# Reading a nanobody interface, replacement by replacement

The target is a bacterial YCII-related domain-containing protein.

Target sequence: MVHFMLEITYTVPLEQIEPIVAEHRAFLQTGYDQGLLLMAGPQNPRIGGIVIARAASLAAIQAFFANDPYQSANVAEYRFVEFNPVKHQPWLEEWVTGNVE

Starting nanobody, numbered sequentially rather than by an antibody scheme: QVQLQESGGGLVQPGSSLRLSCAASGFDFDNTPLHWVRQAPGKGPEWVSSIGDNTGYTNYATSVKGRFSISRDNPSKTLYLQMNSLRPEDSAVYYCAALPPDVSITIEELLKYRGQGTQVTVSS

Structure prediction before any mutation:
Amino acid sequence: MVHFMLEITYTVPLEQIEPIVAEHRAFLQTGYDQGLLLMAGPQNPRIGGIVIARAASLAAIQAFFANDPYQSANVAEYRFVEFNPVKHQPWLEEWVTGNVE
Amino acid sequence: QVQLQESGGGLVQPGSSLRLSCAASGFDFDNTPLHWVRQAPGKGPEWVSSIGDNTGYTNYATSVKGRFSISRDNPSKTLYLQMNSLRPEDSAVYYCAALPPDVSITIEELLKYRGQGTQVTVSS
């Protein structure tokens, strides 16, 4: 498993984002259901969002996010930052060391 | 100090083309995303288009997609808007805008950080 921080940066006004937020959140739910996502939320100030994720590879997580309504609408840029979670709370051990089933 | 000066507006017939320019100074133009917003009398302000700092993206409002093209020339510190197939509903004052770092892209913020504007009038 490879771990990622995904930085989403909006490239259009928030007024264009708001109508598709519900679809985006429904898409993220499929990622949680697949065990790919740990947490996500808007940045403060709201210039975009952050997602903590895992996948087999960079290509795998990119393929998952290719179906994001924000990508289809071309309203955000995505930056995938791979990191090694070498220090974490004990209750995150299965997330860090586990596999997507 | 940040300065933005729009030009290239005018009175044209429907179906015509115009190219707007926005001359910029006083900020890190090359690394700043840029925007066009317009305001017609009796209507609310409307976002038109945005372009990324390294021309990595362009975005358009649905009302202008396919007709308008945004571009930038970093050496001359100039932003452009090519407007083709102009319609009467495109008549407005057009503003360019450049937001400070960590400011959300919103209509309100775009109107705060804009130039003086250039008038475009499309009438038969």

Every structure and binding outcome here is a computed prediction, with no experimental measurement behind it.

## Step 1: Y57S+N59L

Problem: Suppose Y57S+N59L were present in CDR2. Would the nanobody become a poorer binder?

Solution: Yes, a poorer one by prediction, so the start remains our reference, the best design so far. Y57 rests against target T11 and E77, while N59 hydrogen-bonds to T11 and the N74 backbone. Serine offers less surface and leucine's side chain cannot hydrogen-bond, but without a reliable model of the variant, these are only possible causes.

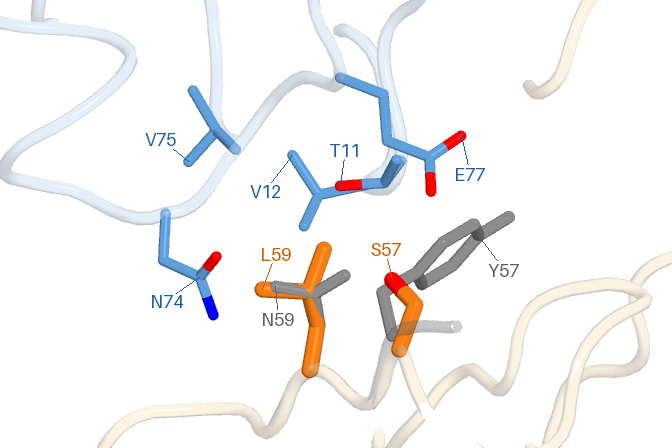
Y57S+N59L overlaid on the reference pose near target T11, N74 and E77, with old side chains gray, new ones orange and target residues blue. In every panel, a dashed line is a polar contact in that particular model; a bond that most other predictions lack is treated as absent in the text.

## Step 2: I105S+T106N

Problem: Does I105S+T106N, in CDR3, leave affinity intact?

Solution: No, predicted affinity drops. I105 lies along target T11, V12 and P13 and shares a backbone hydrogen bond with L14, which binder T106 also touches. The variant's placement is uncertain, though its more polar side chains probably suit this largely nonpolar stretch less well.

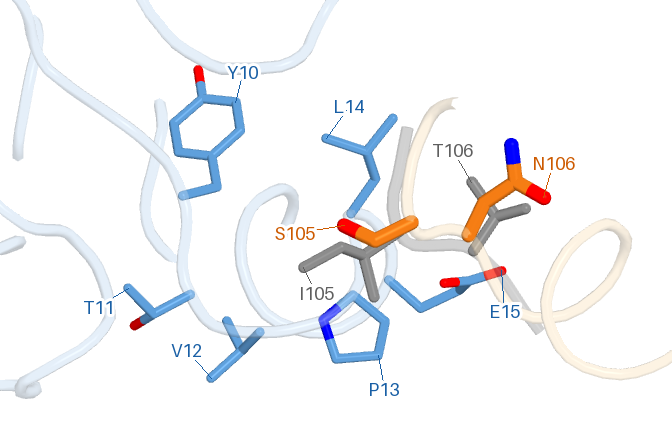
I105S+T106N overlaid on the reference pose along target Y10 to E15.

## Step 3: P33I

Problem: Would P33I, in CDR1, set this binder back?

Solution: No, predicted binding improves, and this variant becomes the reference. Proline has no steady target contact, whereas isoleucine reaches target T11, and that added packing plausibly helps. Elsewhere, binder S50 gains a hydrogen bond to the T11 backbone, and the backbone of binder D53 bonds to target E77, although their negative side chains come close. In exchange, Y57 loses its packing with T11, N59 its hydrogen bond to T11, and I107 its backbone bond to target E15.

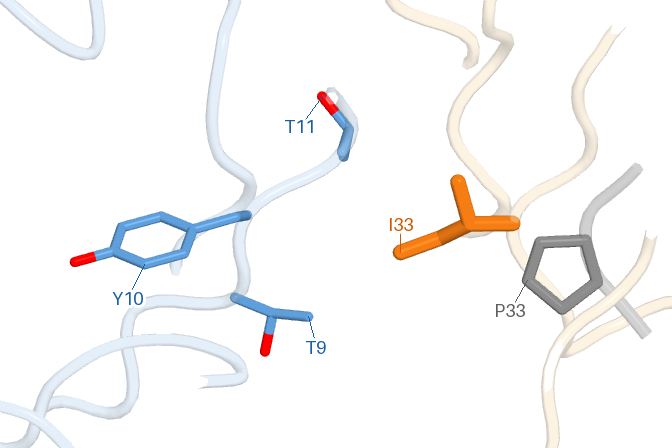
P33I beside target T9, Y10 and T11.

## Step 4: I33F+I105G

Problem: How about I33F+I105G: good idea or bad idea for binding?

Solution: Bad idea; predicted binding falls sharply. Both isoleucines press against target T11, and I105 also covers V12 and P13. No dependable pose emerges. Phenylalanine may crowd T11 while glycine leaves a gap, but we cannot separate their effects.

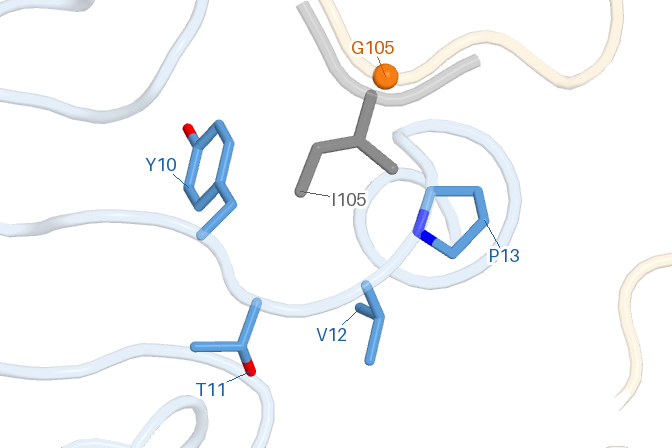
I105G overlaid on the reference pose near target Y10 to P13.

## Step 5: I107H

Problem: Suppose CDR3 carried I107H. Would it make a poorer binder?

Solution: Yes, a far poorer one is predicted. I107 only grazes target E15, and the histidine variant cannot be placed reliably. So faint a contact does not explain so large a loss.

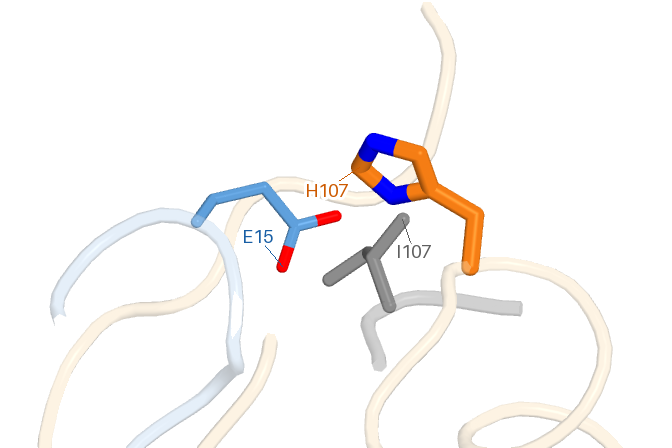
I107H overlaid on the reference pose beside target E15.

## Step 6: H35Y

Problem: Does H35Y, in CDR1, preserve affinity?

Solution: No, computed affinity declines. Both rings merely brush target T11, but their surroundings change. Binder Y57 gains packing and hydrogen bonds, while D53 and N59 lose bonds to target E77 and A73, respectively, and I105 loses its packing against T11. The larger ring may unsettle its neighbours.

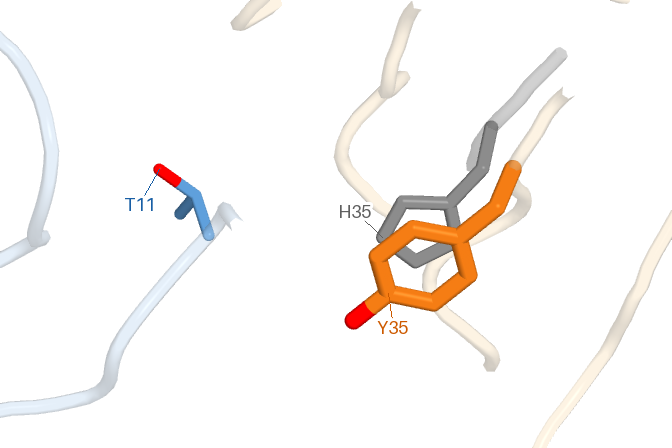
H35Y beside target T11.

## Step 7: T58N

Problem: Would T58N, in CDR2, be a move backward?

Solution: No, the prediction is more like standing still, so the reference keeps T58. A glancing contact with target N74 becomes a hydrogen bond from the binder backbone. Binder I107 settles against target E15 while Y57 loses its packing with N74, so gains and losses may cancel.

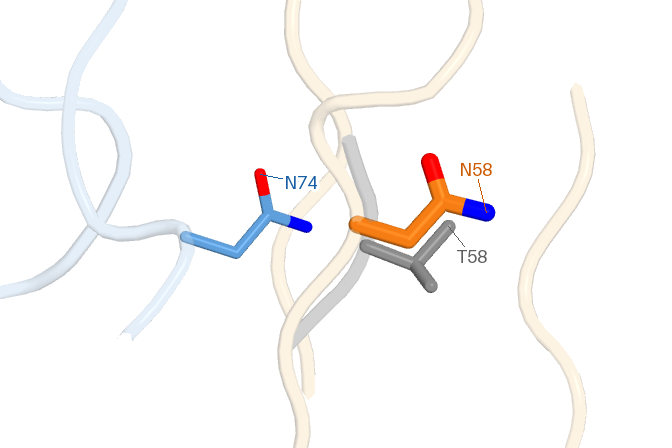
T58N beside target N74.

## Step 8: I105L

Problem: Is I105L a good idea or a bad one for binding?

Solution: A bad one; predicted binding is far weaker, and the pose becomes uncertain. Leucine matches isoleucine in size and is similarly hydrophobic, but branches one carbon farther from the backbone. This suggests that the fit against target T11, V12 and P13 depends on isoleucine's particular shape.

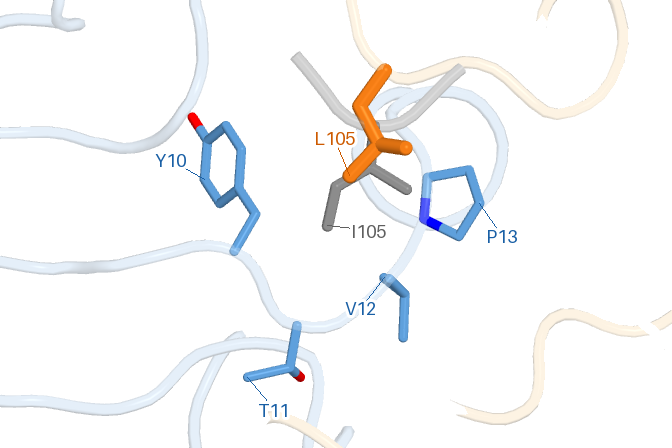
I105L near target Y10 to P13.

## Step 9: S50L

Problem: Suppose S50L were present in CDR2. Would binding suffer?

Solution: Yes, severely, according to the prediction. S50 hydrogen-bonds to the backbone of target T11. Leucine has no hydroxyl to do so and needs more room. Either could matter, although the new contacts cannot be assigned with confidence.

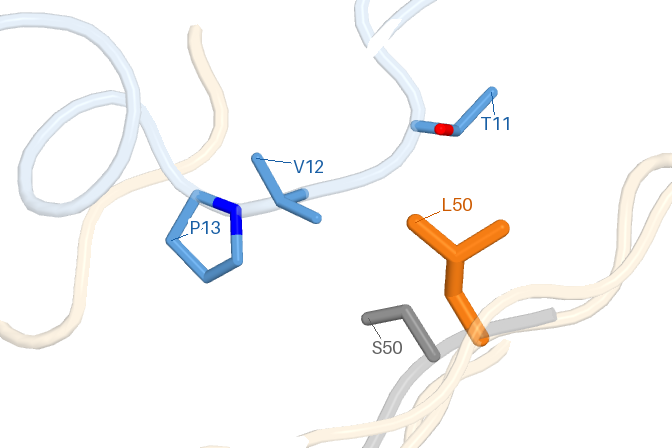
S50L near target T11, V12 and P13.

## Step 10: V103I

Problem: Does V103I, in CDR3, leave affinity intact?

Solution: Yes, predicted affinity is about the same, and V103 stays. Either side chain only skims target I47, so the extra carbon apparently finds little to do. Binder T58 and I107 gain backbone hydrogen bonds to the target, while D53 loses one.

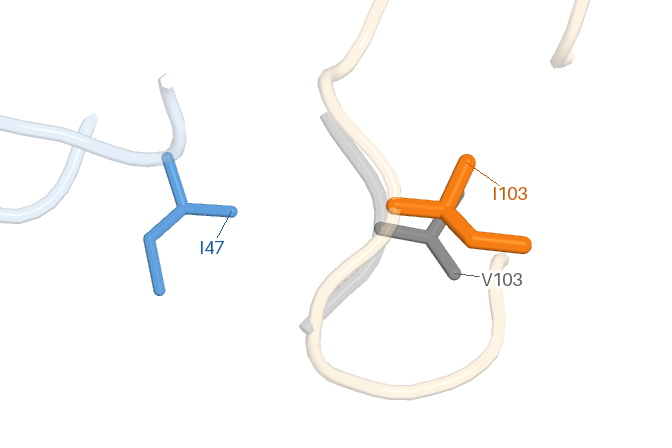
V103I beside target I47.

## Step 11: S50Y

Problem: Would S50Y be a setback?

Solution: Yes, predicted binding worsens greatly, and no trustworthy pose remains. Tyrosine has a hydroxyl, but probably holds it too far out to reproduce serine's bond to the target T11 backbone. Together with S50L, this suggests a site with little spare room.

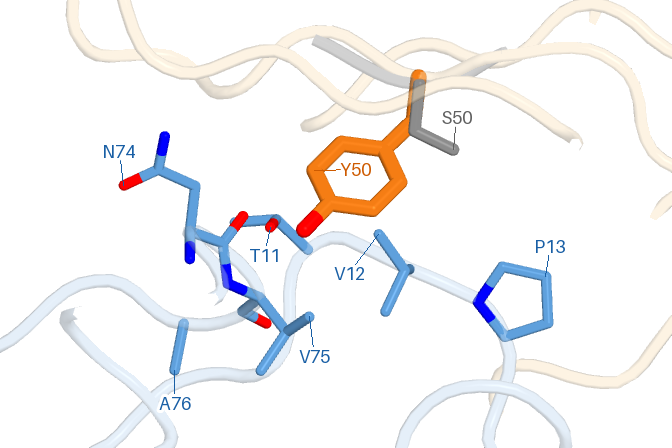
S50Y overlaid on the reference pose near target T11 to P13 and N74 to A76.

## Step 12: D53Y+S104F

Problem: Take D53Y+S104F, in CDR2 and CDR3: good idea or bad?

Solution: Bad; computed binding drops steeply. D53 bonds through its backbone to target E77 despite their like charges, and S104 hydrogen-bonds to the target R46 backbone. Any relief from removing the charge may be outweighed by aromatic bulk or the lost serine hydroxyl. The variant's geometry is too uncertain to say.

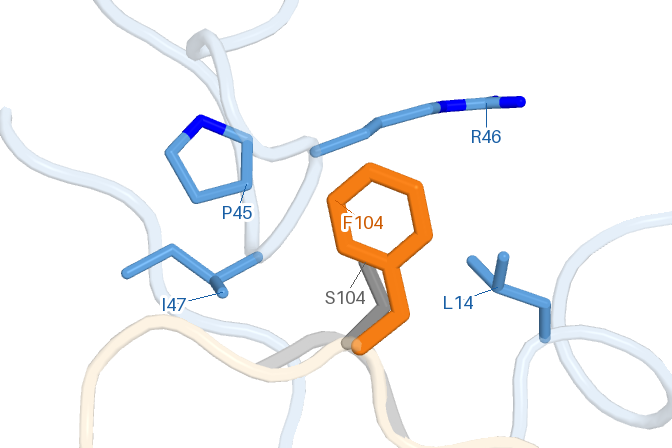
S104F near target L14, P45, R46 and I47.

## Step 13: T58Q+I105N

Problem: Suppose the binder carried T58Q+I105N. Would it bind less well?

Solution: Yes, weaker binding is predicted. Q58 bonds through its backbone to target N74, which T58 hardly reaches. N105 keeps the backbone bond with target L14 and adds a hydrogen bond to the V12 backbone, but gives up isoleucine's packing along T11 to P13. The new bonds, even with added contacts from binder I107, seem unable to repay that loss.

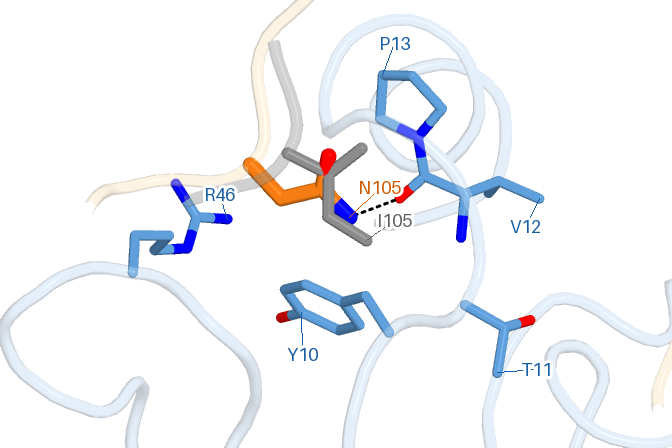
I105N near target Y10 to P13 and R46.

## Step 14: G56F+L110Y

Problem: Does affinity hold with G56F+L110Y?

Solution: No, predicted affinity plunges. G56, in CDR2, has no steady target contact, and L110, in CDR3, just brushes target P13. The variant has no reliable placement, and these sparse contacts leave the loss unexplained.

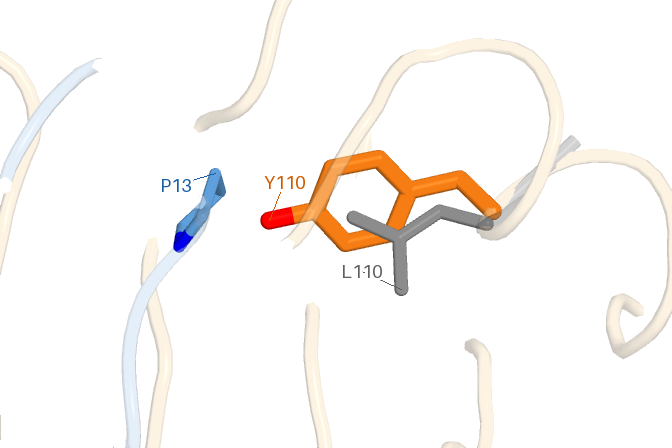
L110Y overlaid on the reference pose beside target P13.

## Step 15: Y57T

Problem: Would Y57T take the binder backward?

Solution: No, forward: predicted binding improves, giving a new reference. Tyrosine leans on target N74. Threonine keeps that contact and adds both packing and a backbone hydrogen bond with target E77, and the backbone of binder G56 bonds to E77 too. A compact, branched side chain may let CDR2 settle closer. Serine in step 1 lacks that branch and comes with N59L, so it is no clean comparison.

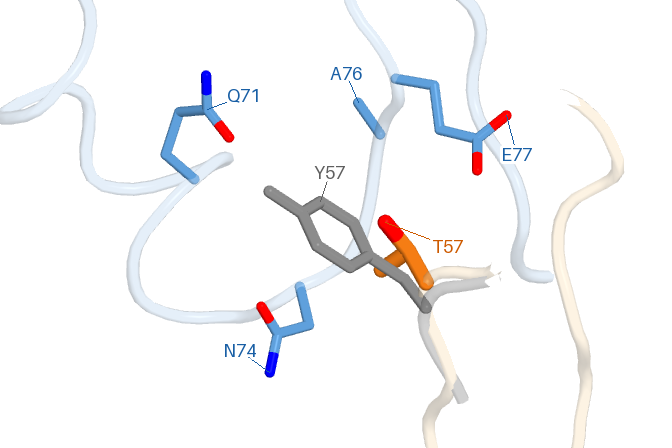
Y57T near target Q71, N74, A76 and E77.

## Step 16: I107V

Problem: And I107V: good idea or bad idea for binding?

Solution: Bad idea; modelled binding weakens. In the current reference, I107 rests against target E15. Valine, one carbon smaller, only grazes E15 and P13, which suggests that reach matters here.

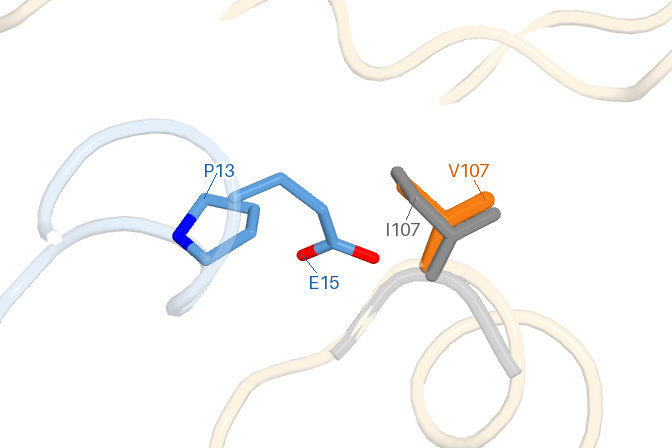
I107V beside target P13 and E15.

## Step 17: I105M+T106I

Problem: Suppose I105M+T106I were present. Would this be a poorer binder?

Solution: Yes, a much poorer one by prediction, with no convincing pose. The original pair covers target T11 through L14. Both replacements are hydrophobic, so shape is again a likely issue, though neither is tested alone.

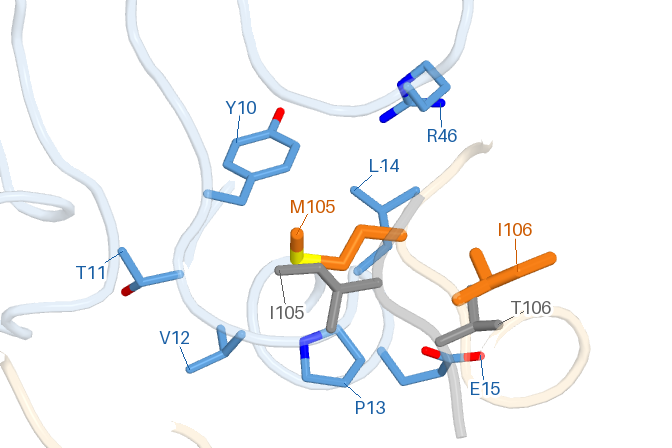
I105M+T106I near target Y10 to E15 and R46.

## Step 18: N54I+I105L

Problem: Does N54I+I105L leave affinity intact?

Solution: No, predicted affinity falls a long way. Position 54, in CDR2, keeps its packing and backbone bond with target E77. L105 retains its contacts with target V12, P13 and L14 but trades T11 for Y10, while contacts from binder N59 and I107 also shift. Given step 8, leucine is the likelier cause.

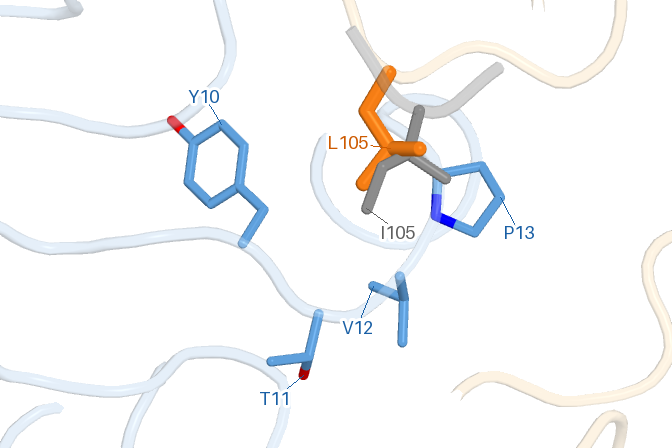
I105L alongside target Y10, T11, V12 and P13.

## Step 19: D53S+D102Q

Problem: Would D53S+D102Q be a move backward?

Solution: No, predicted binding improves, and both replacements join the reference. D53 holds a negative charge near target E77, whereas neutral S53 hydrogen-bonds to it through both side chain and backbone. Binder T55 and G56 lose their bonds to E77. Position 102, in CDR3, only skims target P45 and I47 before and after. Trading repulsion for hydrogen bonding is a plausible explanation, but no variant isolates D53S.

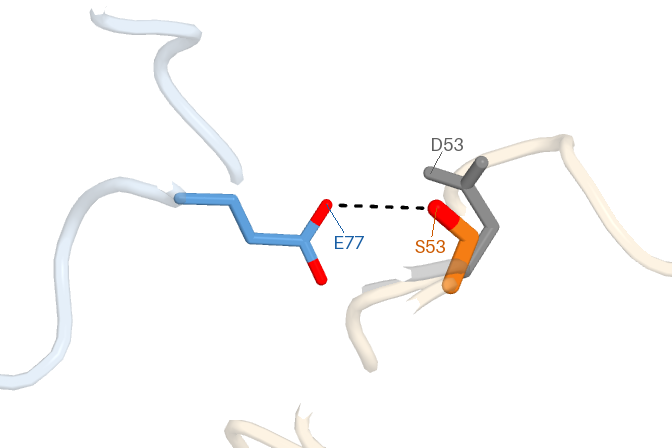
D53S beside target E77.

## What the predictions favor

The best design overall carries P33I+D53S+Y57T+D102Q. It has a confidently modelled interface and is predicted to bind far better than the start.

Final sequence: QVQLQESGGGLVQPGSSLRLSCAASGFDFDNTILHWVRQAPGKGPEWVSSIGSNTGTTNYATSVKGRFSISRDNPSKTLYLQMNSLRPEDSAVYYCAALPPQVSITIEELLKYRGQGTQVTVSS

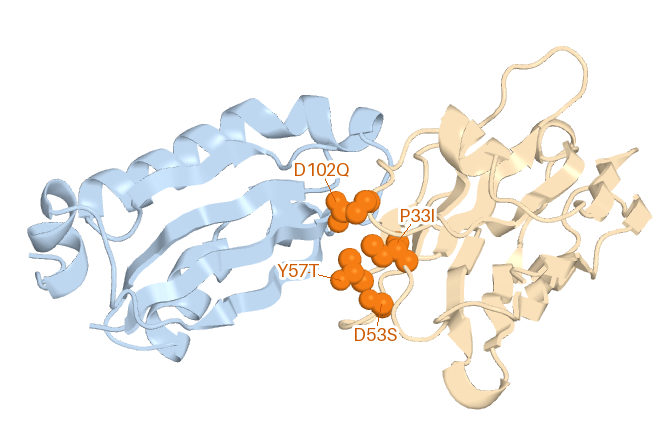
The whole final complex, with the target pale blue, the binder pale orange and side chains that differ from the start as orange spheres.

Along target T11 to Q16, the predictions favor closely fitted nonpolar side chains. Binder I33 meets T11, I105 covers T11 to P13, and framework W47, never varied here, lies against V12, P13 and Q16. Every variant that replaces I105 fares worse, even with leucine. Isoleucine is also preferred to valine or histidine at binder position 107.

Against the target's backbone, they favor keeping compact polar groups: binder S50 for T11, N59 for A73 and N74, and S104 for R46. The evidence is firmest for S50, because the other two change only in paired replacements. Near target E77 and N74, the preferred CDR2 has a small, neutral hydrogen-bonding residue at 53 and threonine at 57, with the N54 backbone also engaging E77.

The predictions argue against extra bulk at binder positions 35 and 50, against trading the fit of I105 for polar contacts, and probably against a negative charge beside target E77.